# A nanobody interface on a Caloramator sensory transduction regulator

The target is a sensory transduction regulator from Caloramator, and the sequence used may represent a single domain. The site is mostly helical. One helix end presents lysine, glutamine and methionine, while a neighboring helix mixes charged residues with leucine and phenylalanine.

Target sequence: MEIDAKALVLMKRENGVLQEELGSYEIEEGLNLVYKAYVEDGKVYLFLTTKDDVTDEEFTQIYDMYDIEKYSQMGYKVEEIDDEYNPMWCVELDFVDDHEEMQERLNDVILFHNDEMNRIYEEIR

Starting nanobody (VHH): EVQLVESGGGVVQPGGSLRLSCVASRIDVRYHIMAWYRQTPGNQRDWLATILTRGFTIYADSVKGRFTVSRDNAKNTVYLQMNSLRPEDTALYYCRDLNRDYWGQGTLVTVSS

Predicted structure:
């Protein structure tokens, strides 16, 4: 299959507990890079990682090469997530009720992450 | 491979306007996040403006209200409209494809009285 078109489900989270499904969104490419996602206080928290396990050397190289500044230049907040086996970032974006717009925003962020990872892998692998 | 070619730079008086063009090849600008940067001698490239794939635009505080980024999908071109230019806007201006992390060669803008 060319693309895994499986859906990303956004669940509302309140006080650390997942509540109800807020929407299901078709992701064109890169869904395998999504570790988890949820909505809390009107914000989507989207956790993005690598496609496979990385070596200790790759772990450091990926964090060093990942251009986190690009996210602020796209209007998103992002932070590196510590204490995970593989590199991980959390991207924060607004939750929007319009299904089509929410889907487009999710795809935009996930595709960007996928492209960034491909760029890095081309250099280190 | 992706190619980005900037044009439209030149010499202009303070308070004047210029429109820069970035013509892309081997990508479709509709589906890429495109941005403008500038660089003065001895400094890092400064981000100026971004146009997202859905057409939303984002600006650095230093140019907000004076610069406008836009896109013409039929010409596969991204524009930077620069108004109310100041001497400190003198720089080499670059177009960048953020998805592919590819840069143009730049176009020079000189604002002098």
């Amino acid at each position: 299959m060319e693309i895994d078109a499986k859906a990303l489900v956004l669940m509302k989270r309140e006080n650390g507990v997942l509540q109800e499904e807020l929407g299901s969104y078709e992701i064109e490419e890169g869904l395998n890079l999504v570790y988890k996602a949820y909505v809390e206080d009107g914000k989507v928290y989207l956790f993005l990682t690598t496609k496979d396990d990385v070596t200790d050397e790759e772990f450091t190289q990926i964090y060093d090469m990942y251009d986190i500044e690009k996210y602020s230049q796209m209007g998103y907040k992002v932070e590196e997530i510590d204490d995970e086996y593989n590199p991980m970032w959390c991207v924060e974006l607004d939750f929007v009720d319009d299904h089509e717009e929410m889907q487009e925003r999710l795809n935009d962020v996930i595709l960007f992450h996928n492209d960034e990872m491909n760029r890095i892998y081309e250099e280190i692998r | 491979e992706v190619q980005l070619v900037e044009s439209g730079g030149g010499v202009v008086q303070p308070g004047g306007s210029l429109r820069l063009s970035c013509v892309a090849s081997r990508i479709d600008v509709r589906y890429h996040i495109m941005a403008w940067y500038r660089q003065t001698p001895g400094n890092q490239r400064d981000w100026l403006a971004t146009i997202l794939t859905r057409g939303f635009t984002i600006y650095a505080d230093s140019v907000k209200g004076r610069f406008t980024v836009s896109r013409d999908n039929a010409k596969n071109t991204v524009y930077l409209q620069m108004n109310s230019l100041r001497p400190e806007d003198t720089a080499l201006y670059y177009c960048r494809d953020l998805n592919r992390d590819y840069w143009g060669q730049g176009t020079l803008v000189t604002v002098s009285s």

Residues are numbered sequentially along each chain, not by an antibody scheme. All structures and outcomes here come from computation, and no affinity has been measured. Each step is compared with the baseline, the best design up to that point.

## The surface around target M74 and the CDR2 loop

Step 1, I33V, is predicted to be damaging. In the baseline, this CDR1 isoleucine rests against target M74, whereas the valine variant cannot be placed reliably on the target. Valine is also hydrophobic and branched but has one carbon fewer, so it may fall short of the methionine. The starting design remains the baseline.

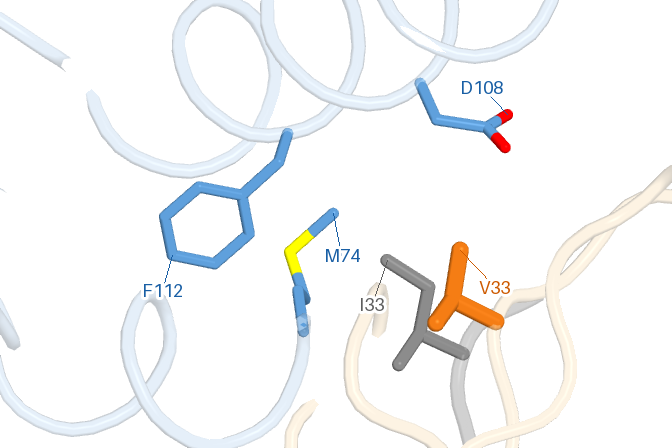
I33V near target M74, D108 and F112, with the old side chain in gray, the new one in orange and target residues in blue. These views use one predicted model apiece and draw its polar contacts as dashes; the description keeps to bonds found in a majority of the models.

Step 2, T53I+L98K, is predicted to be severely damaging and is dropped. Binder T53, in CDR2, hydrogen-bonds to target D108. Binder L98, in CDR3, lies against target K70 and hydrogen-bonds to it through the backbone. The variant has no dependable binding mode. Isoleucine lacks the hydroxyl, and lysine brings a positive charge toward K70, so either mutation could be responsible.

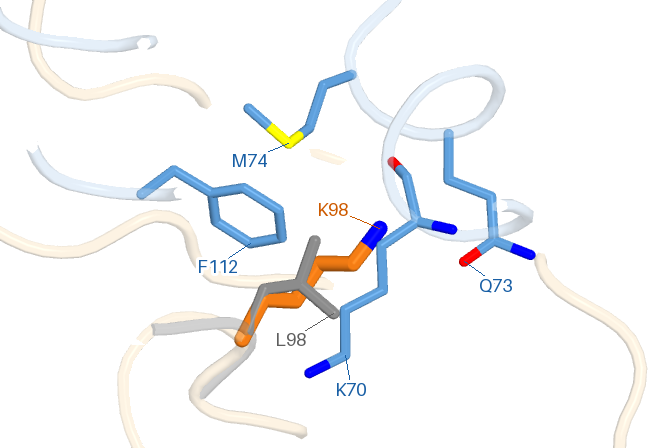
L98K with target K70, Q73, M74 and F112, the variant overlaid on the earlier design's pose.

Step 3, F56Y, is predicted to be advantageous and enters the baseline. The CDR2 phenylalanine only grazes target E101 and R105, and the tyrosine makes no consistent contact with the target. A hydroxyl could suit this polar edge, but the contacts do not explain the gain.

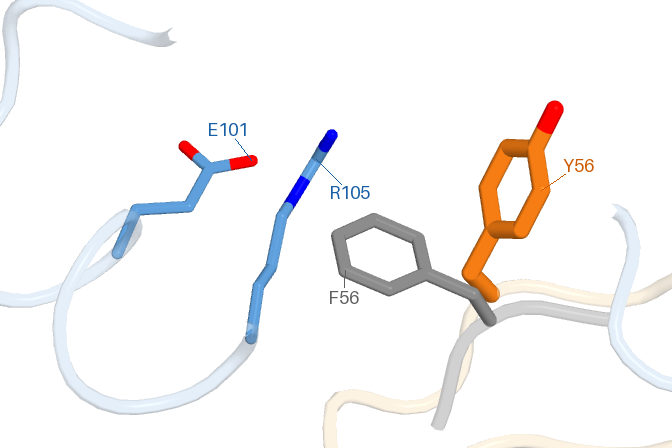
F56Y beside target E101 and R105.

In step 4, I58N is predicted to be strongly damaging and is not kept. Binder I58, in CDR2, is another of the nonpolar side chains touching target M74. With asparagine, the arrangement of the complex becomes uncertain. A polar amide probably makes a poor partner for methionine and is costly to shield from water.

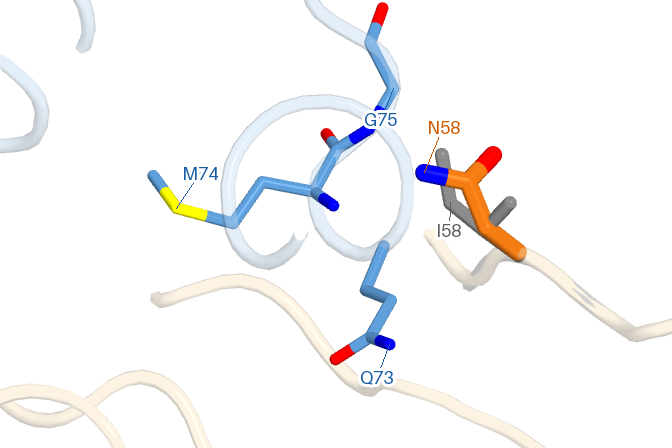
I58N with target Q73, M74 and G75, the variant overlaid on the earlier design's pose.

## The charged helix and target K70

Step 5, N99R, is predicted to be severely damaging, leaving the baseline unchanged. The CDR3 asparagine sits against target D115 and forms a hydrogen bond with it. Arginine might be expected to pair with that aspartate, yet no credible complex emerges. Its long side chain may not fit this position, however suitable the charge.

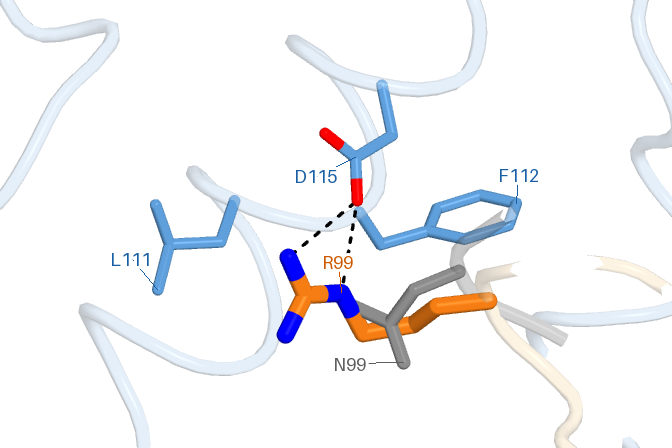
N99R near target L111, F112 and D115.

For step 6, L52F+T53E, the prediction is strongly damaging, and neither mutation is retained. In CDR2, L52 contacts target M74, while T53 touches and hydrogen-bonds to target D108. The variant's placement is unresolved. Phenylalanine could crowd the methionine and glutamate could repel the aspartate, but the two effects cannot be separated.

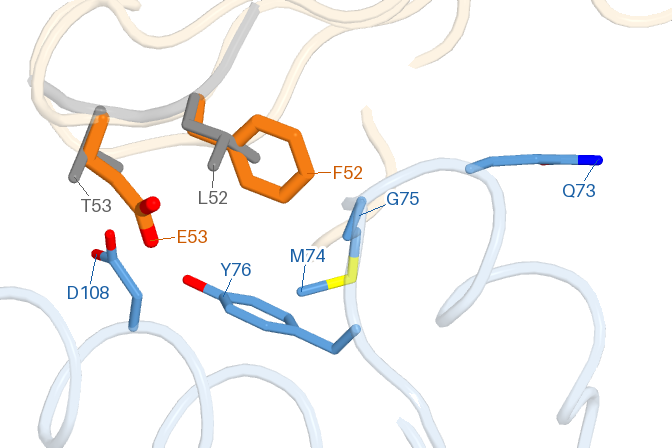
L52F+T53E with target Q73, M74, G75, Y76 and D108, the variant overlaid on the earlier design's pose.

Step 7, D101E, is predicted to be damaging and is set aside. Binder D101, in CDR3, forms a salt bridge with target K70 and lies against target R119. Glutamate preserves the charge, but the complex is no longer well defined. The extra methylene may shift the carboxylate away from its best position between these basic residues.

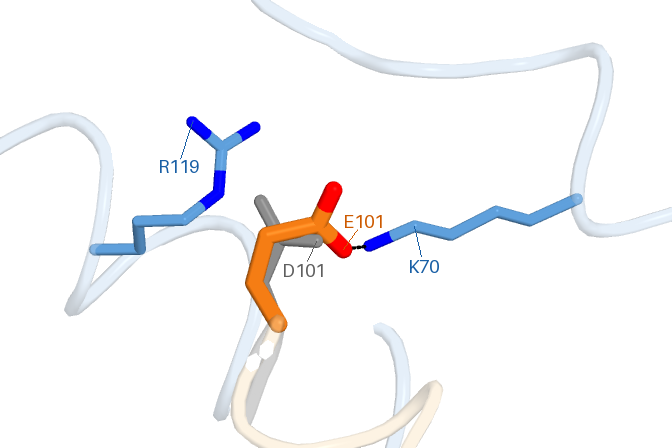
D101E with target K70 and R119.

In step 8, N99S is predicted to be severely damaging, so asparagine stays. The serine variant yields no trustworthy structure to compare with the asparagine's hydrogen bond to target D115. Serine may be too short to make that bond, with nothing gained in exchange. Neither a longer nor a shorter polar side chain has substituted for asparagine in this baseline.

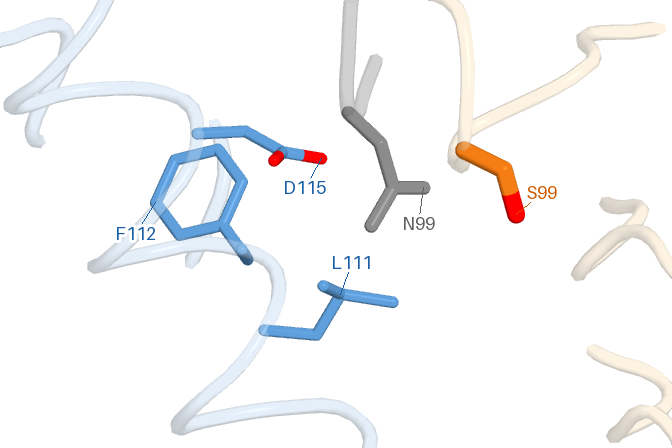
N99S near target L111, F112 and D115.

## The central patch and its flanks

Step 9, I33Y, is predicted to be strongly damaging and is discarded. A large, hydroxyl-bearing ring replaces the isoleucine that touches target M74, and the nanobody no longer docks convincingly. Together with the valine result, this suggests a closely fitted space in which excess bulk costs more than a small shortfall.

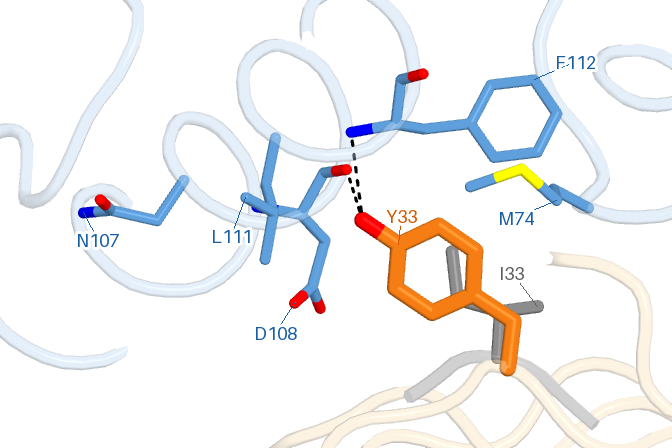
I33Y among target M74, N107, D108, L111 and F112.

Step 10, T53D+L98W, is predicted to be severely damaging, and the baseline stands. Binder T53 hydrogen-bonds to target D108, and binder L98 lies along target K70, but the variant's contacts cannot be assigned with confidence. Aspartate would set one carboxylate beside another, while tryptophan may be too large for the leucine's space. Either could account for the loss.

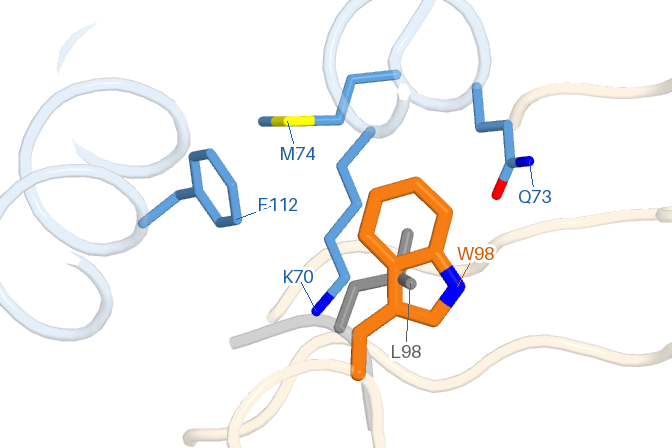
L98W with target K70, Q73, M74 and F112.

In step 11, R54F+N99G is predicted to be advantageous, and both mutations join the baseline. In CDR2, R54 touches target E104 and forms a salt bridge with it. Phenylalanine gives up that bridge but spreads across target E104, R105 and D108, plausibly using the carbon portions of these charged side chains. In CDR3, glycine loses the asparagine's hydrogen bond to target D115 and only brushes target K70, F112 and D115.

Other contacts shift as well. Binder L98 reaches target M74 and binder R100 settles against target D115, while binder R96 loses its salt bridge with target D67. Glycine may let CDR3 adopt a shape unavailable with serine or arginine, but neither mutation is tested alone, so the gain belongs to the pair.

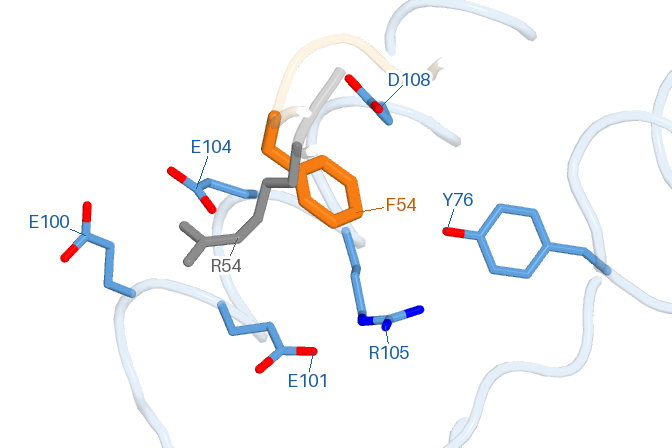
R54F with target Y76, E100, E101, E104, R105 and D108.

## The CDR3 salt bridges and the CDR2 face

Step 12, D101G, is predicted to be strongly damaging and is not adopted. In the current baseline, binder D101 forms salt bridges with target K70 and R119, although the like-charged target E116 is nearby. Glycine removes the carboxylate and leaves the binding mode in doubt. The milder loss with glutamate, in an earlier baseline, suggests that the charge matters most and its placement also counts.

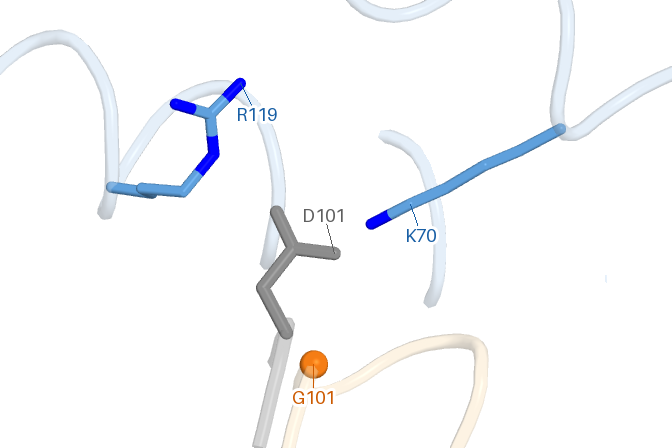
D101G with target K70 and R119.

For step 13, F54N, the prediction is severely damaging, so phenylalanine is kept. The ring covers target E104, R105 and D108, whereas the asparagine variant finds no reliable position. Arginine and phenylalanine both support a modelled complex here, which suggests that this position needs a side chain large enough to lie across the helix.

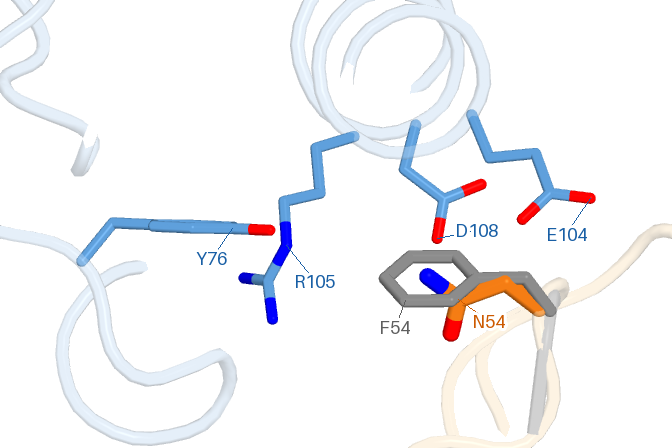
F54N with target Y76, E104, R105 and D108, the variant overlaid on the earlier design's pose.

Step 14, T53H, is predicted to be advantageous and is carried forward. Like threonine, histidine touches target D108 and hydrogen-bonds to it through both backbone and side chain, but it also reaches target L111. Binder I33 gains contact with target F112, and binder L52 with target Y76 and D108, while binder F54 loses contact with target R105. The imidazole appears to add packing while still donating a hydrogen bond, which isoleucine and the acidic residues tried earlier would not normally do.

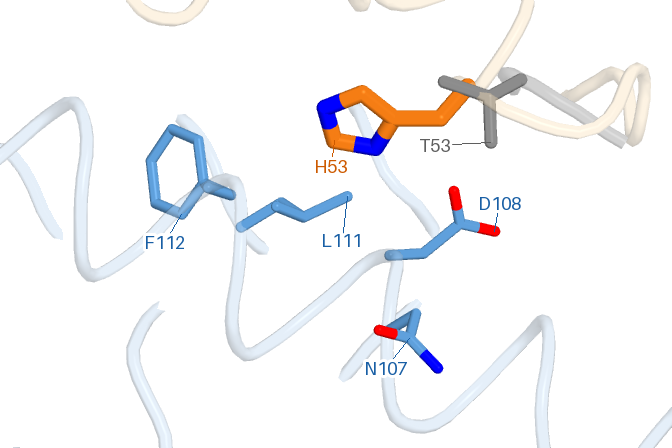
T53H with target N107, D108, L111 and F112.

In step 15, L52H is predicted to be strongly damaging and is left out. Binder L52 now nestles against target M74, Y76 and D108, and its replacement makes the docking uncertain. A flat, polar ring probably fits this partly hydrophobic recess less well than leucine does. Phenylalanine may have shared the shape problem, although it was tested only in a pair.

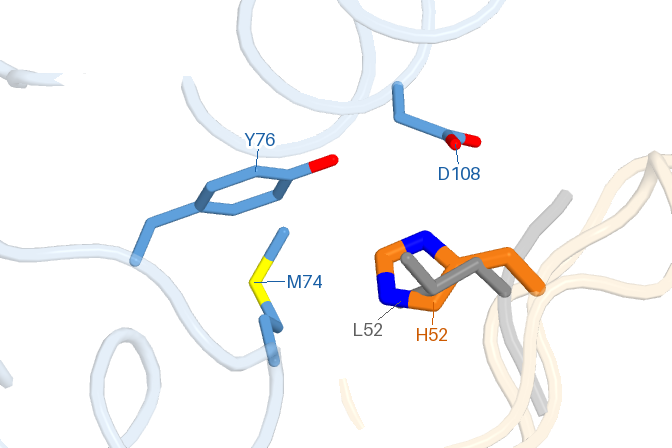
L52H with target M74, Y76 and D108, the variant overlaid on the earlier design's pose.

Step 16, T50H, is predicted to be severely damaging, and threonine is retained. This CDR2 residue hydrogen-bonds to the backbone of target Q73, while the histidine variant gives no well-supported complex. Histidine can also donate a hydrogen bond, but its greater length and bulk probably prevent so close an approach to the main chain.

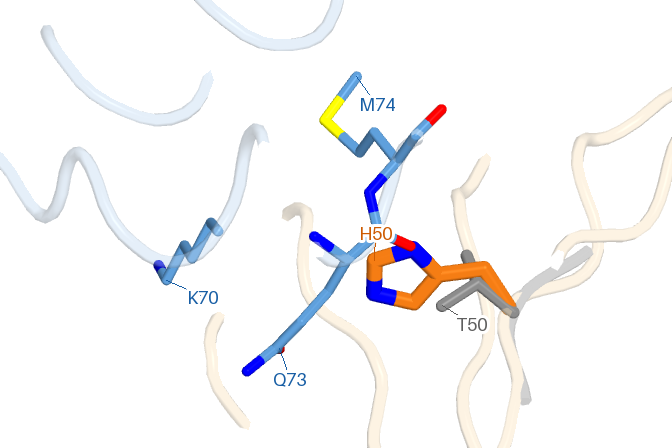
T50H with target K70, Q73 and M74, the variant overlaid on the earlier design's pose.

## The complete interface

The best design is the baseline from step 14, carrying T53H+R54F+F56Y+N99G. It is predicted to be far better than the start, and its interface is modelled with confidence.

Final sequence: EVQLVESGGGVVQPGGSLRLSCVASRIDVRYHIMAWYRQTPGNQRDWLATILHFGYTIYADSVKGRFTVSRDNAKNTVYLQMNSLRPEDTALYYCRDLGRDYWGQGTLVTVSS

In this model, binder F54 lies across target E104, N107, D108 and L111. Binder Y56, which had no consistent partner when introduced, contacts target E101, E104 and R105 and hydrogen-bonds to E104. Binder R100 forms a salt bridge with target D115, while binder R96 remains close to the like charge of target K70.

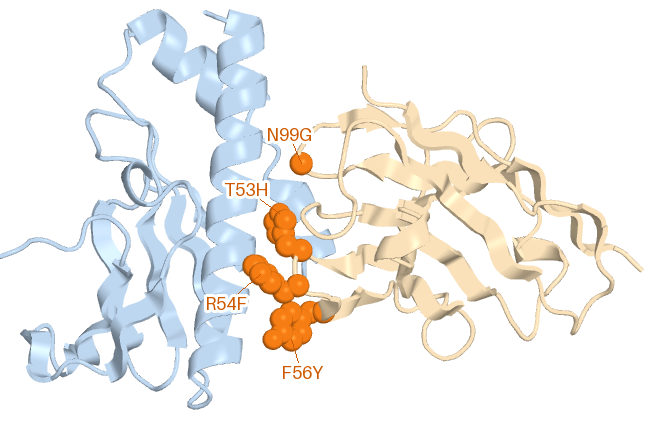
The final complex, with the target in pale blue, the binder in pale orange and side chains that differ from the start as orange spheres.

## What the target wants from a binder

The predictions favor a closely fitted aliphatic cluster around target M74, supplied by binder I33, L52, I58 and L98. Beside it, the small hydroxyl side chain of binder T50 meets the backbone of target Q73, and framework residues Y37 and W47, which were not varied, also contact that glutamine.

Along the charged helix, the predictions favor aromatic side chains in CDR2: histidine at 53 to bond with target D108 and touch L111, phenylalanine at 54 to cover the helix surface, and tyrosine at 56 on the polar edge. In CDR3, they favor aspartate at 101 between target K70 and R119. Glycine at 99 is supported only in combination with phenylalanine at 54.

They argue against resizing binder position 33, placing polar residues at 52 or 58, adding bulk at 50, shrinking 54, using arginine or serine at 99, and lengthening or removing the acid at 101. Acids or isoleucine at 53, phenylalanine at 52, and lysine or tryptophan at 98 also look unfavorable, though that evidence comes only from paired mutations.